# Tuning an antibody Fv against a Rhodospirillales peptidase domain

The starting design is an antibody Fv whose VH loops surround an arginine on the target and cover the hydrophobic patch beside it, while VL rests on neighbouring loops. The target is a peptidase S24/S26A/S26B/S26C domain-containing protein from a Rhodospirillales bacterium. All structures and binding outcomes here are computed, not measured.

Target sequence: MFTVVRTTTNLSLDEHFIKHPAATFFVKAEGEGMEAHGIFKGDTLIIDRSLNPEKNSIVIVVIDGELTVRSFSDIDSEEAAVWGVVRGSVRDLL

Starting design: VH: EVQLVESGPSLVKPSQTLSLTCSVTGDSVKRYEWNWIRKFPGNKLEFMGYIDQIGITYYKPSLKSRISITRDTSKNQYFLQLNSVTAEDTATYYCARPGKDKYASPFSFGYWGQGTSVTVSS VL: DIQMTQTTSSLSASLGDGITISCRASQDIEKKLNWYQQKPDGTVKLLIYYASTLYSGVPSRFSGSGSGTDYSLTISNLEQEDIATYFCQQYYDLPATFGGGTKLEIK

Predicted structure:
Amino acid sequence: MFTVVRTTTNLSLDEHFIKHPAATFFVKAEGEGMEAHGIFKGDTLIIDRSLNPEKNSIVIVVIDGELTVRSFSDIDSEEAAVWGVVRGSVRDLL
Amino acid sequence: EVQLVESGPSLVKPSQTLSLTCSVTGDSVKRYEWNWIRKFPGNKLEFMGYIDQIGITYYKPSLKSRISITRDTSKNQYFLQLNSVTAEDTATYYCARPGKDKYASPFSFGYWGQGTSVTVSS
Amino acid sequence: DIQMTQTTSSLSASLGDGITISCRASQDIEKKLNWYQQKPDGTVKLLIYYASTLYSGVPSRFSGSGSGTDYSLTISNLEQEDIATYFCQQYYDLPATFGGGTKLEIK
């Protein structure tokens, strides 16, 4: 279905995505392999470190000192701790 | 078994710098957010700040001008430095790490040290 | 900062009883609340996270409830080892903040 829905309220992306400023970080997605989860090279990921992860969450973990995007369902808590939950993403289409 | 042990002086004079060490065994300081929390006389707990897996720090705003949290990954330790102390900094100081439950937040503290008592007095 | 209030500073109860400890936040914290136990020897343990989820290894006689600004910890079938001070703590926003604690004594 290709329906455009018009809202009557102002949308602030900061208010929508930045619920916890002290815990919110922005990173640029590099590399490939997360397209099935809607994350593409060049996306700006909005990460909130105060969120509890959920079964279908996309998360950031630290592997060898690098922030790495993973599906939370693939995380073995014995191997890697979640750094933060990906709350959303922004993609330039132009 | 994960263990956290605080160490440092039990008595510090006003205006000096309080320096505490947390020694970690059974885990790596590279893996989690490592926190400092203190308990004042009268049972009031205060979250002070953390250092995380990639060296990013957060400090409670009221302490930000006086606090520093650092780590030494080769010794598996992290540190609290609190400058310009007064008698109001008299407290028991704890190091803490997030709990192990997969669905828990990093700010649900599942591992705590035994605490080290610090008195600030002339 | 979000203020956490535990209006009851101490409670007395008998072995085998149930008790409820209250915690109130100065704003909606969306269940982002932990409960801790500190025993007289100083040992601190996490009991409950996300308002009602039991932390690993904690006895099922501990339970948590609440939403919005009002939260409760319930301990059923009190045992001698439950003599402790109980703290709530929010993690909705940084800095994390704690309630003033509720000391439990057994008569």
């Amino acid at each position: 279905m290709f329906t455009v829905v018009r809202t009557t309220t102002n949308l602030s992306l900061d208010e929508h995505f930045i619920k916890h400023p002290a815990a919110t970080f922005f990173v640029k997605a590099e590399g490939e392999g997360m397209e099935a989860h809607g994350i593409f090279k060049g996306d700006t990921l909005i990460i909130d470190r105060s969120l509890n992860p959920e079964k279908n969450s996309i998360v950031i973990v630290v592997i060898d000192g690098e922030l790495t995007v993973r599906s939370f369902s693939d995380i073995d808590s014995e191997e890697a701790a979640v750094w933060g939950v990906v709350r959303g993403s922004v993609r330039d289409l132009l | 078994e994960v263990q956290l042990v605080e160490s440092g002086p039990s008595l510090v004079k006003p205006s000096q710098t309080l320096s505490l060490t947390c020694s970690v065994t059974g885990d790596s300081v590279k893996r989690y957010e490592w926190n400092w929390i203190r308990k004042f006389p009268g049972n009031k707990l205060e979250f002070m700040g953390y250092i995380d897996q990639i060296g990013i720090t957060y400090y409670k705003p009221s302490l930000k001008s006086r606090i520093s949290i650092t780590r030494d990954t080769s010794k598996n330790q992290y540190f609290l430095q609190l400058n310009s102390v007064t008698a109001e900094d008299t407290a028991t100081y704890y190091c803490a790490r997030p709990g192990k439950d997969k669905y828990a937040s990093p700010f649900s503290f599942g591992y705590w040290g035994q605490g080290t008592s610090v008195t600030v007095s002339s | 900062d979000i203020q956490m209030t535990q209006t009851t500073s101490s409670l007395s109860a008998s072995l085998g009883d149930g008790i409820t400890i209250s915690c109130r936040a100065s704003q909606d914290i969306e269940k982002k609340l932990n409960w801790y136990q500190q025993k007289p020897d100083g040992t601190v343990k996490l009991l409950i996270y996300y308002a009602s989820t039991l932390y690993s290894g904690v006895p099922s006689r501990f339970s948590g409830s609440g939403s919005g600004t009002d939260y409760s910890l319930t301990i059923s079938n009190l045992e001698q080892e439950d003599i402790a001070t109980y703290f709530c703590q929010q993690y909705y926003d940084l800095p994390a903040t704690f309630g003033g604690g509720t000391k439990l004594e057994i008569k």

Numbering runs sequentially along each chain, not by an antibody scheme. Binder residues are marked VH or VL. At the outset, VH E33 and VH D52 form salt bridges with target R49, VH I54 lies against target V62 and L67, and both chains hydrogen-bond to target N52.

## VH Y50G + VH S105L

VH Y50 grazes target R49, and VH S105 sits at the edge of target S50 and N52. Does this pair of changes weaken binding?

Yes, predicted binding falls sharply, and the starting design stays. The mutant has no reliable modelled pose, so contacts cannot tell us which change is responsible.

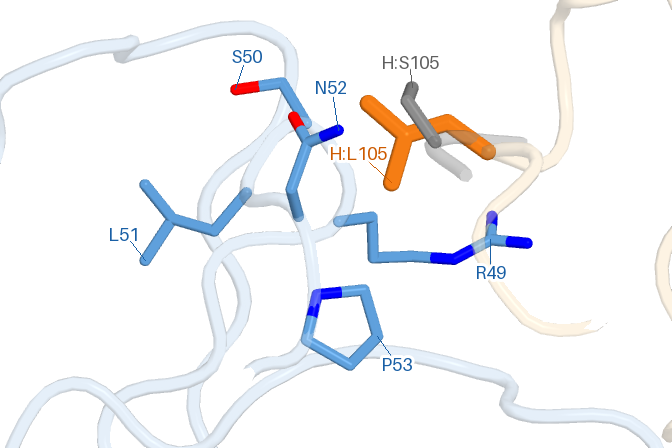
VH S105L beside target R49 to P53, with the old side chain gray, the new one orange and target residues blue. In every panel, a dashed line is a polar contact in that particular model; a bond that most other predictions lack is treated as absent in the text.

## VH Y32R + VL Y50H

VH Y32 rests on target A81, while VL Y50 only brushes target N52. Does the Fv bind better with arginine and histidine here?

Yes, it is predicted to, and this mutant becomes the current lead. VH R32 keeps the A81 contact and VL H50 settles against N52, though VH R31 loses its hydrogen bond to the target E78 backbone. Positive charge may suit the nearby acidic loop, but neither change is tested alone.

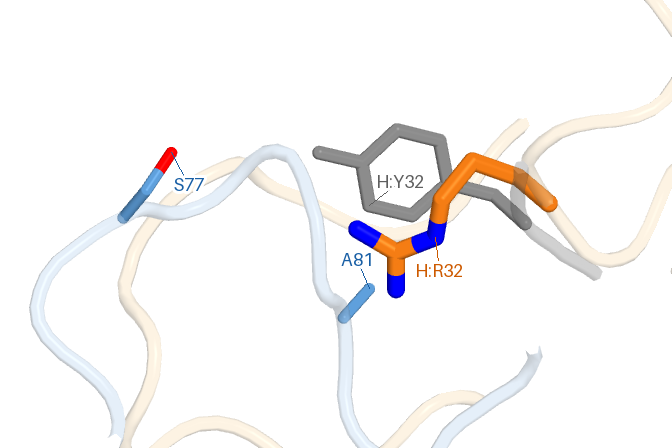
VH Y32R with target S77 and A81.

## VH Y58R + VL L94F

VH Y58 skims target A22, and VL L94 packs against it. How would you characterise the impact of these changes on the bound state?

It is predicted to be strongly destabilised, so both are dropped. VH R58 hydrogen-bonds to the A22 backbone and VL F94 still touches A22, but packing is lost at target R49, F25 and H20. The new side chains may nudge the Fv out of position.

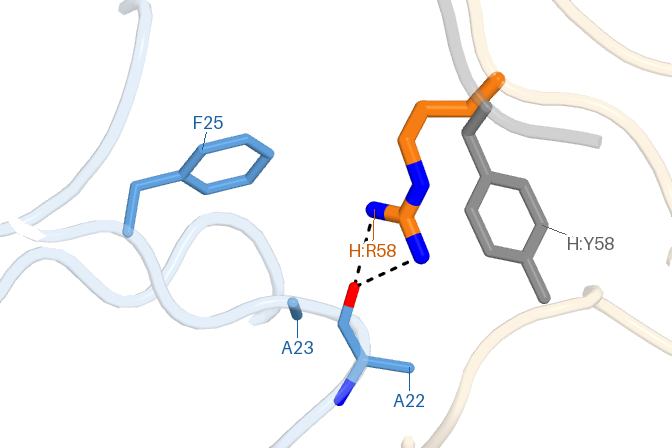
VH Y58R with target A22, A23 and F25.

## VH Y50D + VL D93N

In the current lead, VH Y50 hydrogen-bonds to target R49, and VL D93 touches target H20 and bonds to the A22 backbone. Is this mutant likely to be stickier?

No, it is predicted to be far less sticky and is set aside. Both hydrogen bonds vanish, although VL N93 stays on H20. Aspartate might seem a natural partner for arginine, but VH D50 is probably too short to reach.

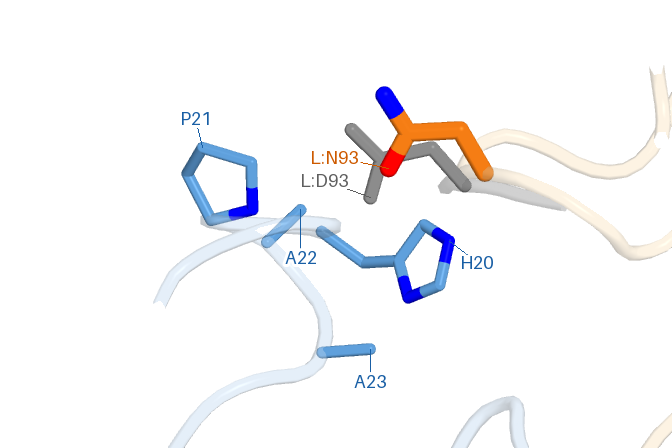
VL D93N with target H20 to A23.

## VH D101E + VH Y103N

VH D101 hardly reaches target E78, whereas VH Y103 lies against target E54 and F72. Is binding tightened or loosened?

Loosened, by the look of the prediction, so the current lead holds. VH E101 finds no lasting partner. VH N103 keeps F72 and its backbone hydrogen bond to target N52 but loses E54, suggesting that the ring's breadth is useful.

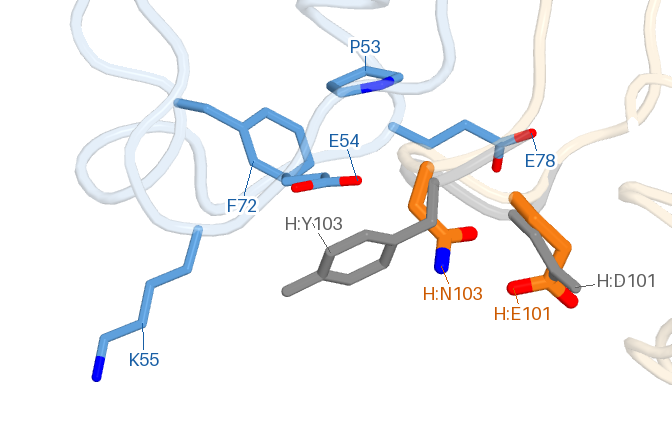
VH Y103N + VH D101E with target E54, F72 and E78.

## VH I54L + VH I56M

VH I54 covers target V62 and L67, and VH I56 meets target F25. Are these swaps worth making?

Not for binding: little difference is expected, and neither is kept. Both new residues retain those partners, and VH L54 adds target G65, while VH D52 loses its packing on target R49. The patch seems to tolerate similarly sized hydrophobic side chains.

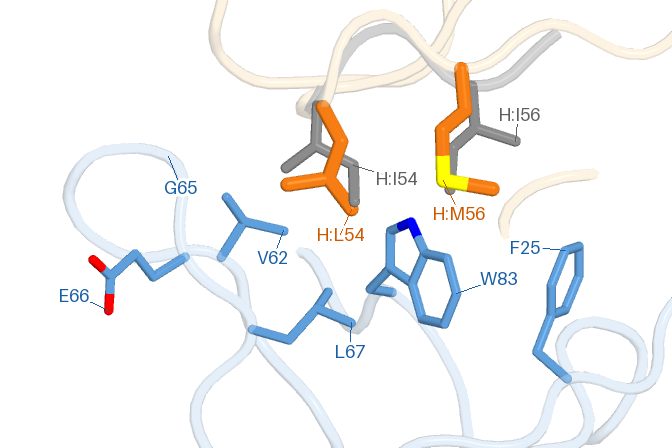
VH I54L + VH I56M with target F25, V62, G65 and L67.

## VH S105H

VH S105 makes only glancing contact with target R49, S50 and N52. Does histidine weaken binding?

Yes, a large loss is predicted, so serine stays. VH H105 hydrogen-bonds to the backbone of target R49, S50 and L51 and packs along that loop, but VH F107 loses its hold on R49 and S50. The bulkier residue apparently gains contacts at its neighbour's expense.

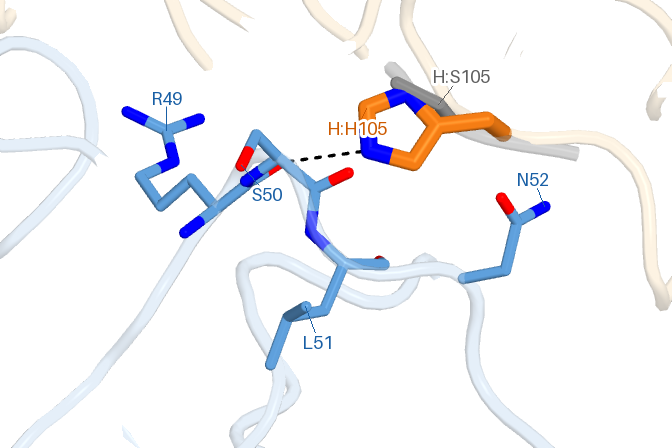
VH S105H with target R49 to N52.

## VH E33S + VL L94I

VH E33 forms a salt bridge with target R49, and VL L94 sits on target A22. Does this mutant bind better?

No, predicted binding is worse, and the current lead stands. VL I94 adds target A23, but VH S33 has no stable contact, and packing lapses elsewhere at target R49, N52 and A81. The missing salt bridge is a plausible cause.

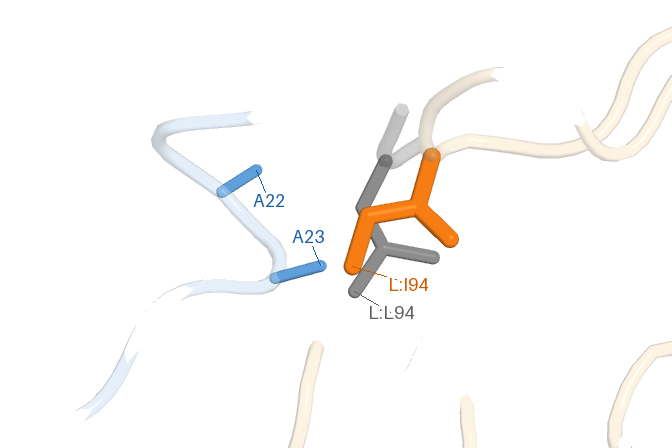
VL L94I with target A22 and A23.

## VH K100P

VH K100 just brushes target E78. What does proline do to the bound state?

It greatly destabilises the modelled complex, so lysine remains. VH P100 makes no steady contact, but so small a loss hardly explains the result. Proline may restrict the backbone shape that CDR-H3 needs.

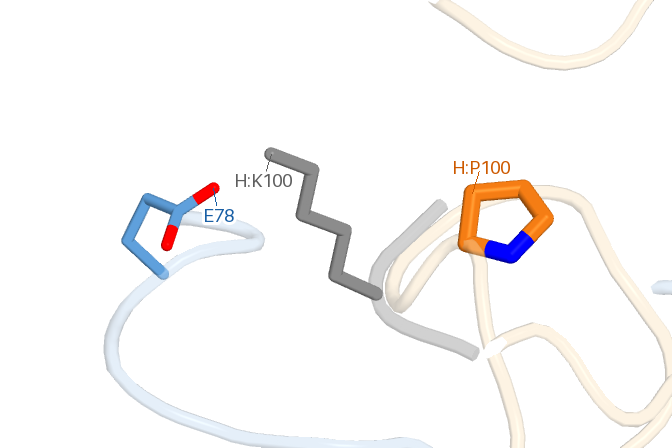
VH K100P with target E78.

## VH Y50L + VH I54L

VH Y50 hydrogen-bonds to target R49, and VH I54 rests on target V62 and L67. Are leucines likely to make the Fv stickier?

No, it is expected to be much less sticky, and both are discarded. VH L54 extends to target G65 and W83, but VH L50 loses R49. Since VH I54L was tolerated in an earlier pair, suspicion falls on removing the tyrosine.

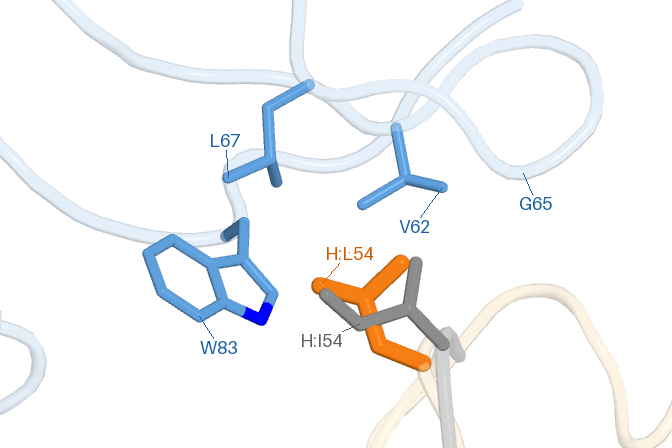
VH I54L with target V62, G65, L67 and W83.

## VH I54G

Glycine removes the side chain that VH I54 lays on target V62 and L67. Does binding tighten or loosen?

It loosens in the prediction, and isoleucine stays. The hydrophobic contact disappears, and VH D52 loses its salt bridge to target R49 and hydrogen bond to target W83. New contacts elsewhere apparently cannot compensate, and the isoleucine may help position its whole loop.

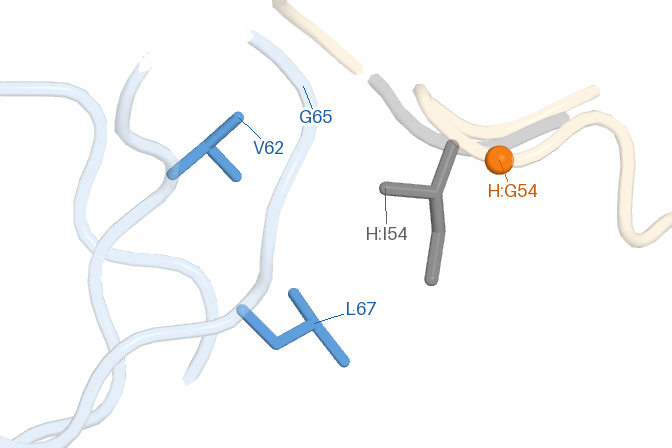
VH I54G with target V62, G65 and L67.

## VH I54F

Now consider an aromatic ring where VH I54 meets target V62 and L67. Is it worth it?

Probably not: binding is predicted to fall steeply, and the change is dropped. No dependable pose emerges, so it is only a guess that the ring is too bulky.

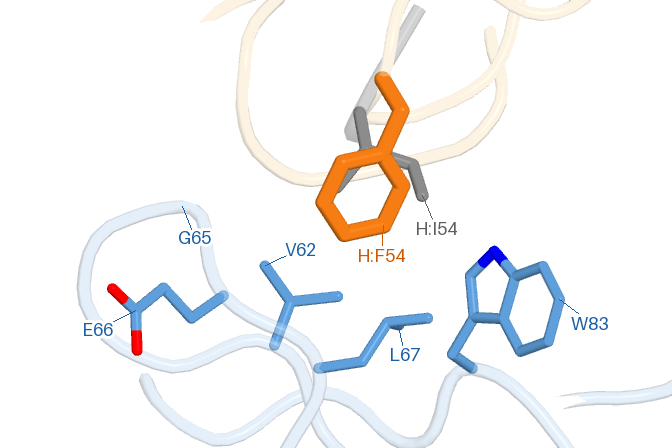
VH I54F with target V62, G65, E66, L67 and W83.

## VL K32Q

VL K32 leans on target L51. Does glutamine weaken binding?

No, it strengthens predicted binding, and this mutant becomes the current lead. VL Q32 trades the L51 contact for a hydrogen bond to the target S50 backbone, and VH Y58 closes onto target A22. A neutral amide probably suits this exposed backbone better than a charged amine.

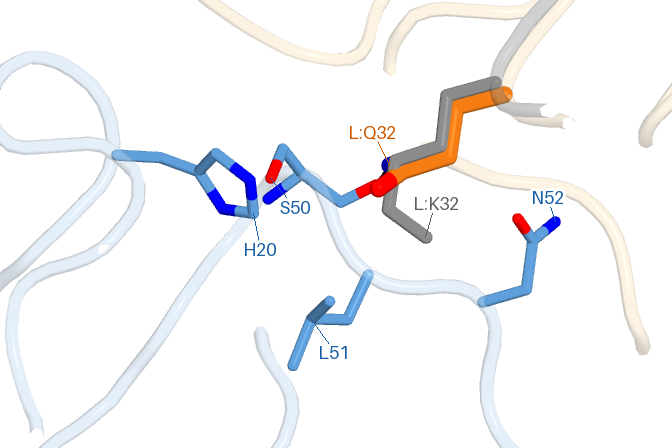
VL K32Q with target H20, S50, L51 and N52.

## VH I56E + VL H50Y

VH I56 touches target F25, and VL H50 touches target N52. Does the Fv bind better with glutamate and the original tyrosine?

No, predicted binding is about the same, so the current lead is unchanged. VL Y50 keeps N52, while VH E56 scarcely reaches F25. Salt bridges appear from VH R31, VH R32 and VH R97 to target E79, perhaps offsetting the lost packing.

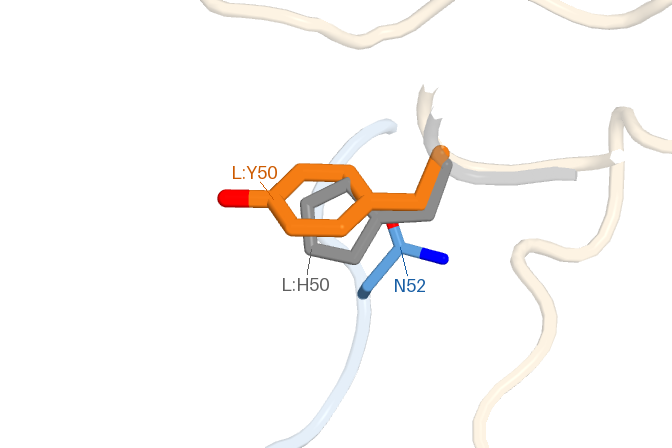
VL H50Y with target N52.

## VH P106M + VL H50Y

VH P106 lightly touches target R49, V82 and W83, and VL H50 lies against target N52. How does this pair affect the bound state?

It is predicted to be stabilised, and both changes enter the current lead. VH M106 packs against R49 as VH F107 gives up that contact, and VL Y50 stays on N52. Flexible methionine may fit well along the arginine, though its effect is not isolated.

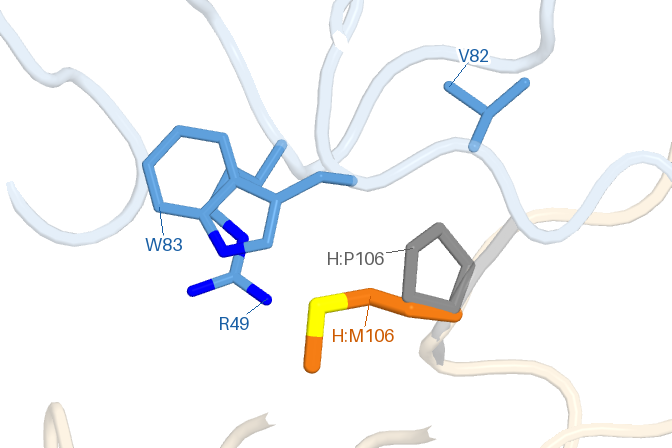
VH P106M with target R49, V82 and W83.

## VH R32M + VH Q53L

VH R32 now forms a salt bridge with target E79 and touches A81, while VH Q53 meets target V62. Are hydrophobic replacements likely to be stickier?

No, the prediction is less sticky, and neither is adopted. VH L53 keeps V62, but VH M32 loses E79 and only grazes A81, and VH Y50 loses its bond to target R49. Removing the charge probably contributes.

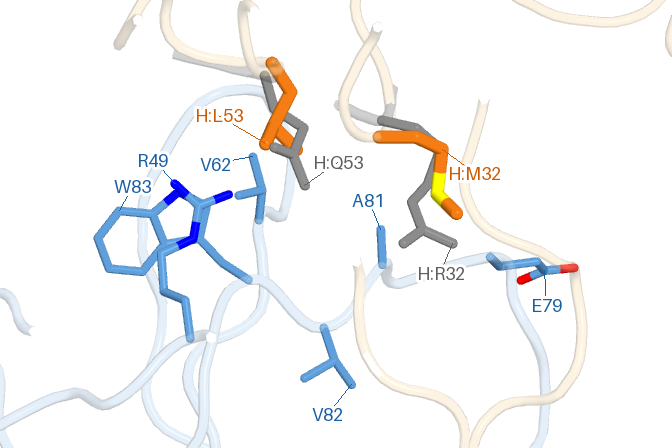
VH Q53L + VH R32M with target V62, E79 and A81.

## VH R31Y + VH S105N

VH R31 pairs with target E79, and VH S105 skims target R49, S50 and N52. Is binding tightened or loosened?

Seemingly neither, as computed, so the current lead stays. VH Y31 loses the salt bridge. VH N105 bonds to the backbone of target R49 to L51, while VH F107 leaves S50 and CDR-H2 gains packing on target W83. Gains and losses may cancel.

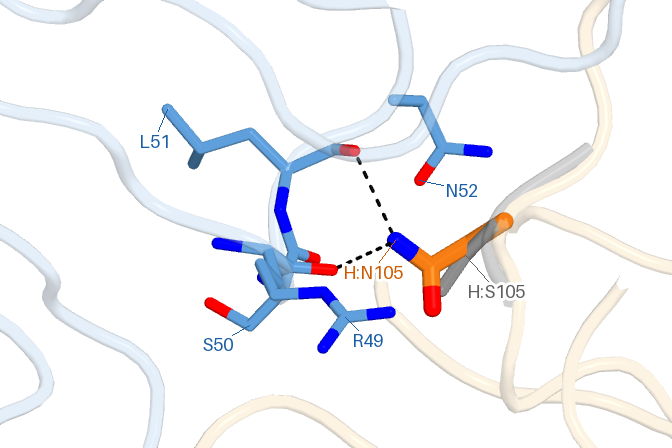
VH S105N with target R49 to N52.

## VH E33Q + VH I54F

VH E33 forms a salt bridge with target R49, and VH I54 covers target V62 and L67. Is this combination worth making?

Probably not: a large drop in binding is predicted, and it is left out. VH Q33 offers R49 only a hydrogen bond, and VH F54 shifts onto target G65 and E66. Phenylalanine already fared badly alone, so the cost of glutamine is unclear.

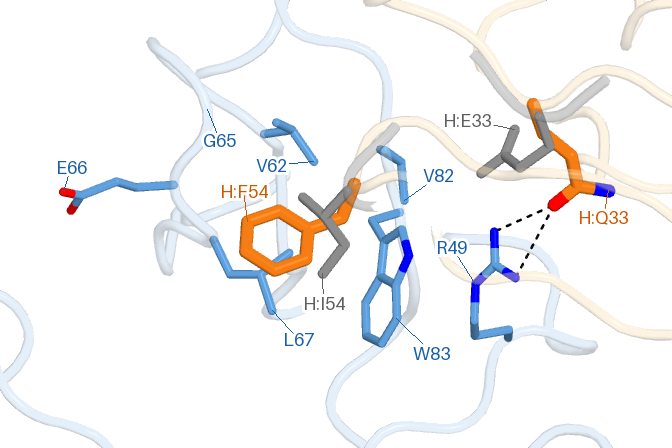
VH I54F + VH E33Q with target R49, V62, G65, E66 and L67.

## The resulting design

The best design is the VH P106M + VL H50Y mutant, predicted to bind far better than the start. With VL position 50 back at tyrosine, its net changes are VH Y32R + VH P106M + VL K32Q.

Final design: VH: EVQLVESGPSLVKPSQTLSLTCSVTGDSVKRREWNWIRKFPGNKLEFMGYIDQIGITYYKPSLKSRISITRDTSKNQYFLQLNSVTAEDTATYYCARPGKDKYASMFSFGYWGQGTSVTVSS VL: DIQMTQTTSSLSASLGDGITISCRASQDIEKQLNWYQQKPDGTVKLLIYYASTLYSGVPSRFSGSGSGTDYSLTISNLEQEDIATYFCQQYYDLPATFGGGTKLEIK

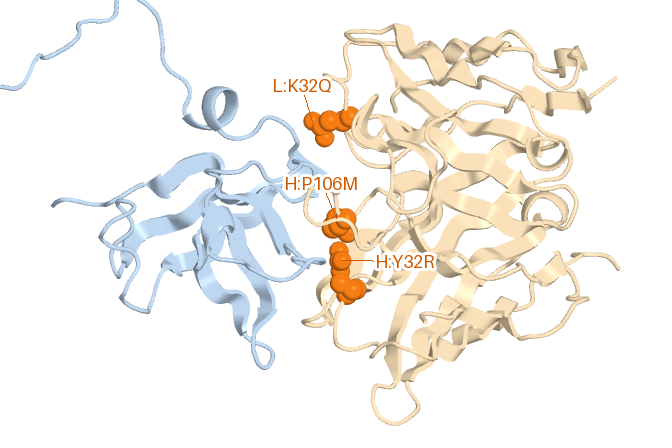
The final complex, with the target pale blue, the binder pale orange and side chains that differ from the start as orange spheres.

## What this target wants from a binder

The predictions favour surrounding target R49 with acids at VH 33 and 52, tyrosine at VH 50 and, probably, methionine at VH 106. Target V62 and L67 suit a medium aliphatic residue at VH 54, while VH 56 seems more forgiving. Target E79 suits positive charge, as at VH 32. Along target S50 to E54, the favoured partners are glutamine at VL 32 and tyrosine at VH 103, with serine or perhaps asparagine at VH 105.

They argue against glycine or phenylalanine at VH 54, proline at VH 100 and histidine at VH 105. Every mutant replacing VH E33 or VH Y50 also fares worse, though always alongside another change. Extra hydrogen bonds do not guarantee better predicted binding, especially when a neighbour loses its packing.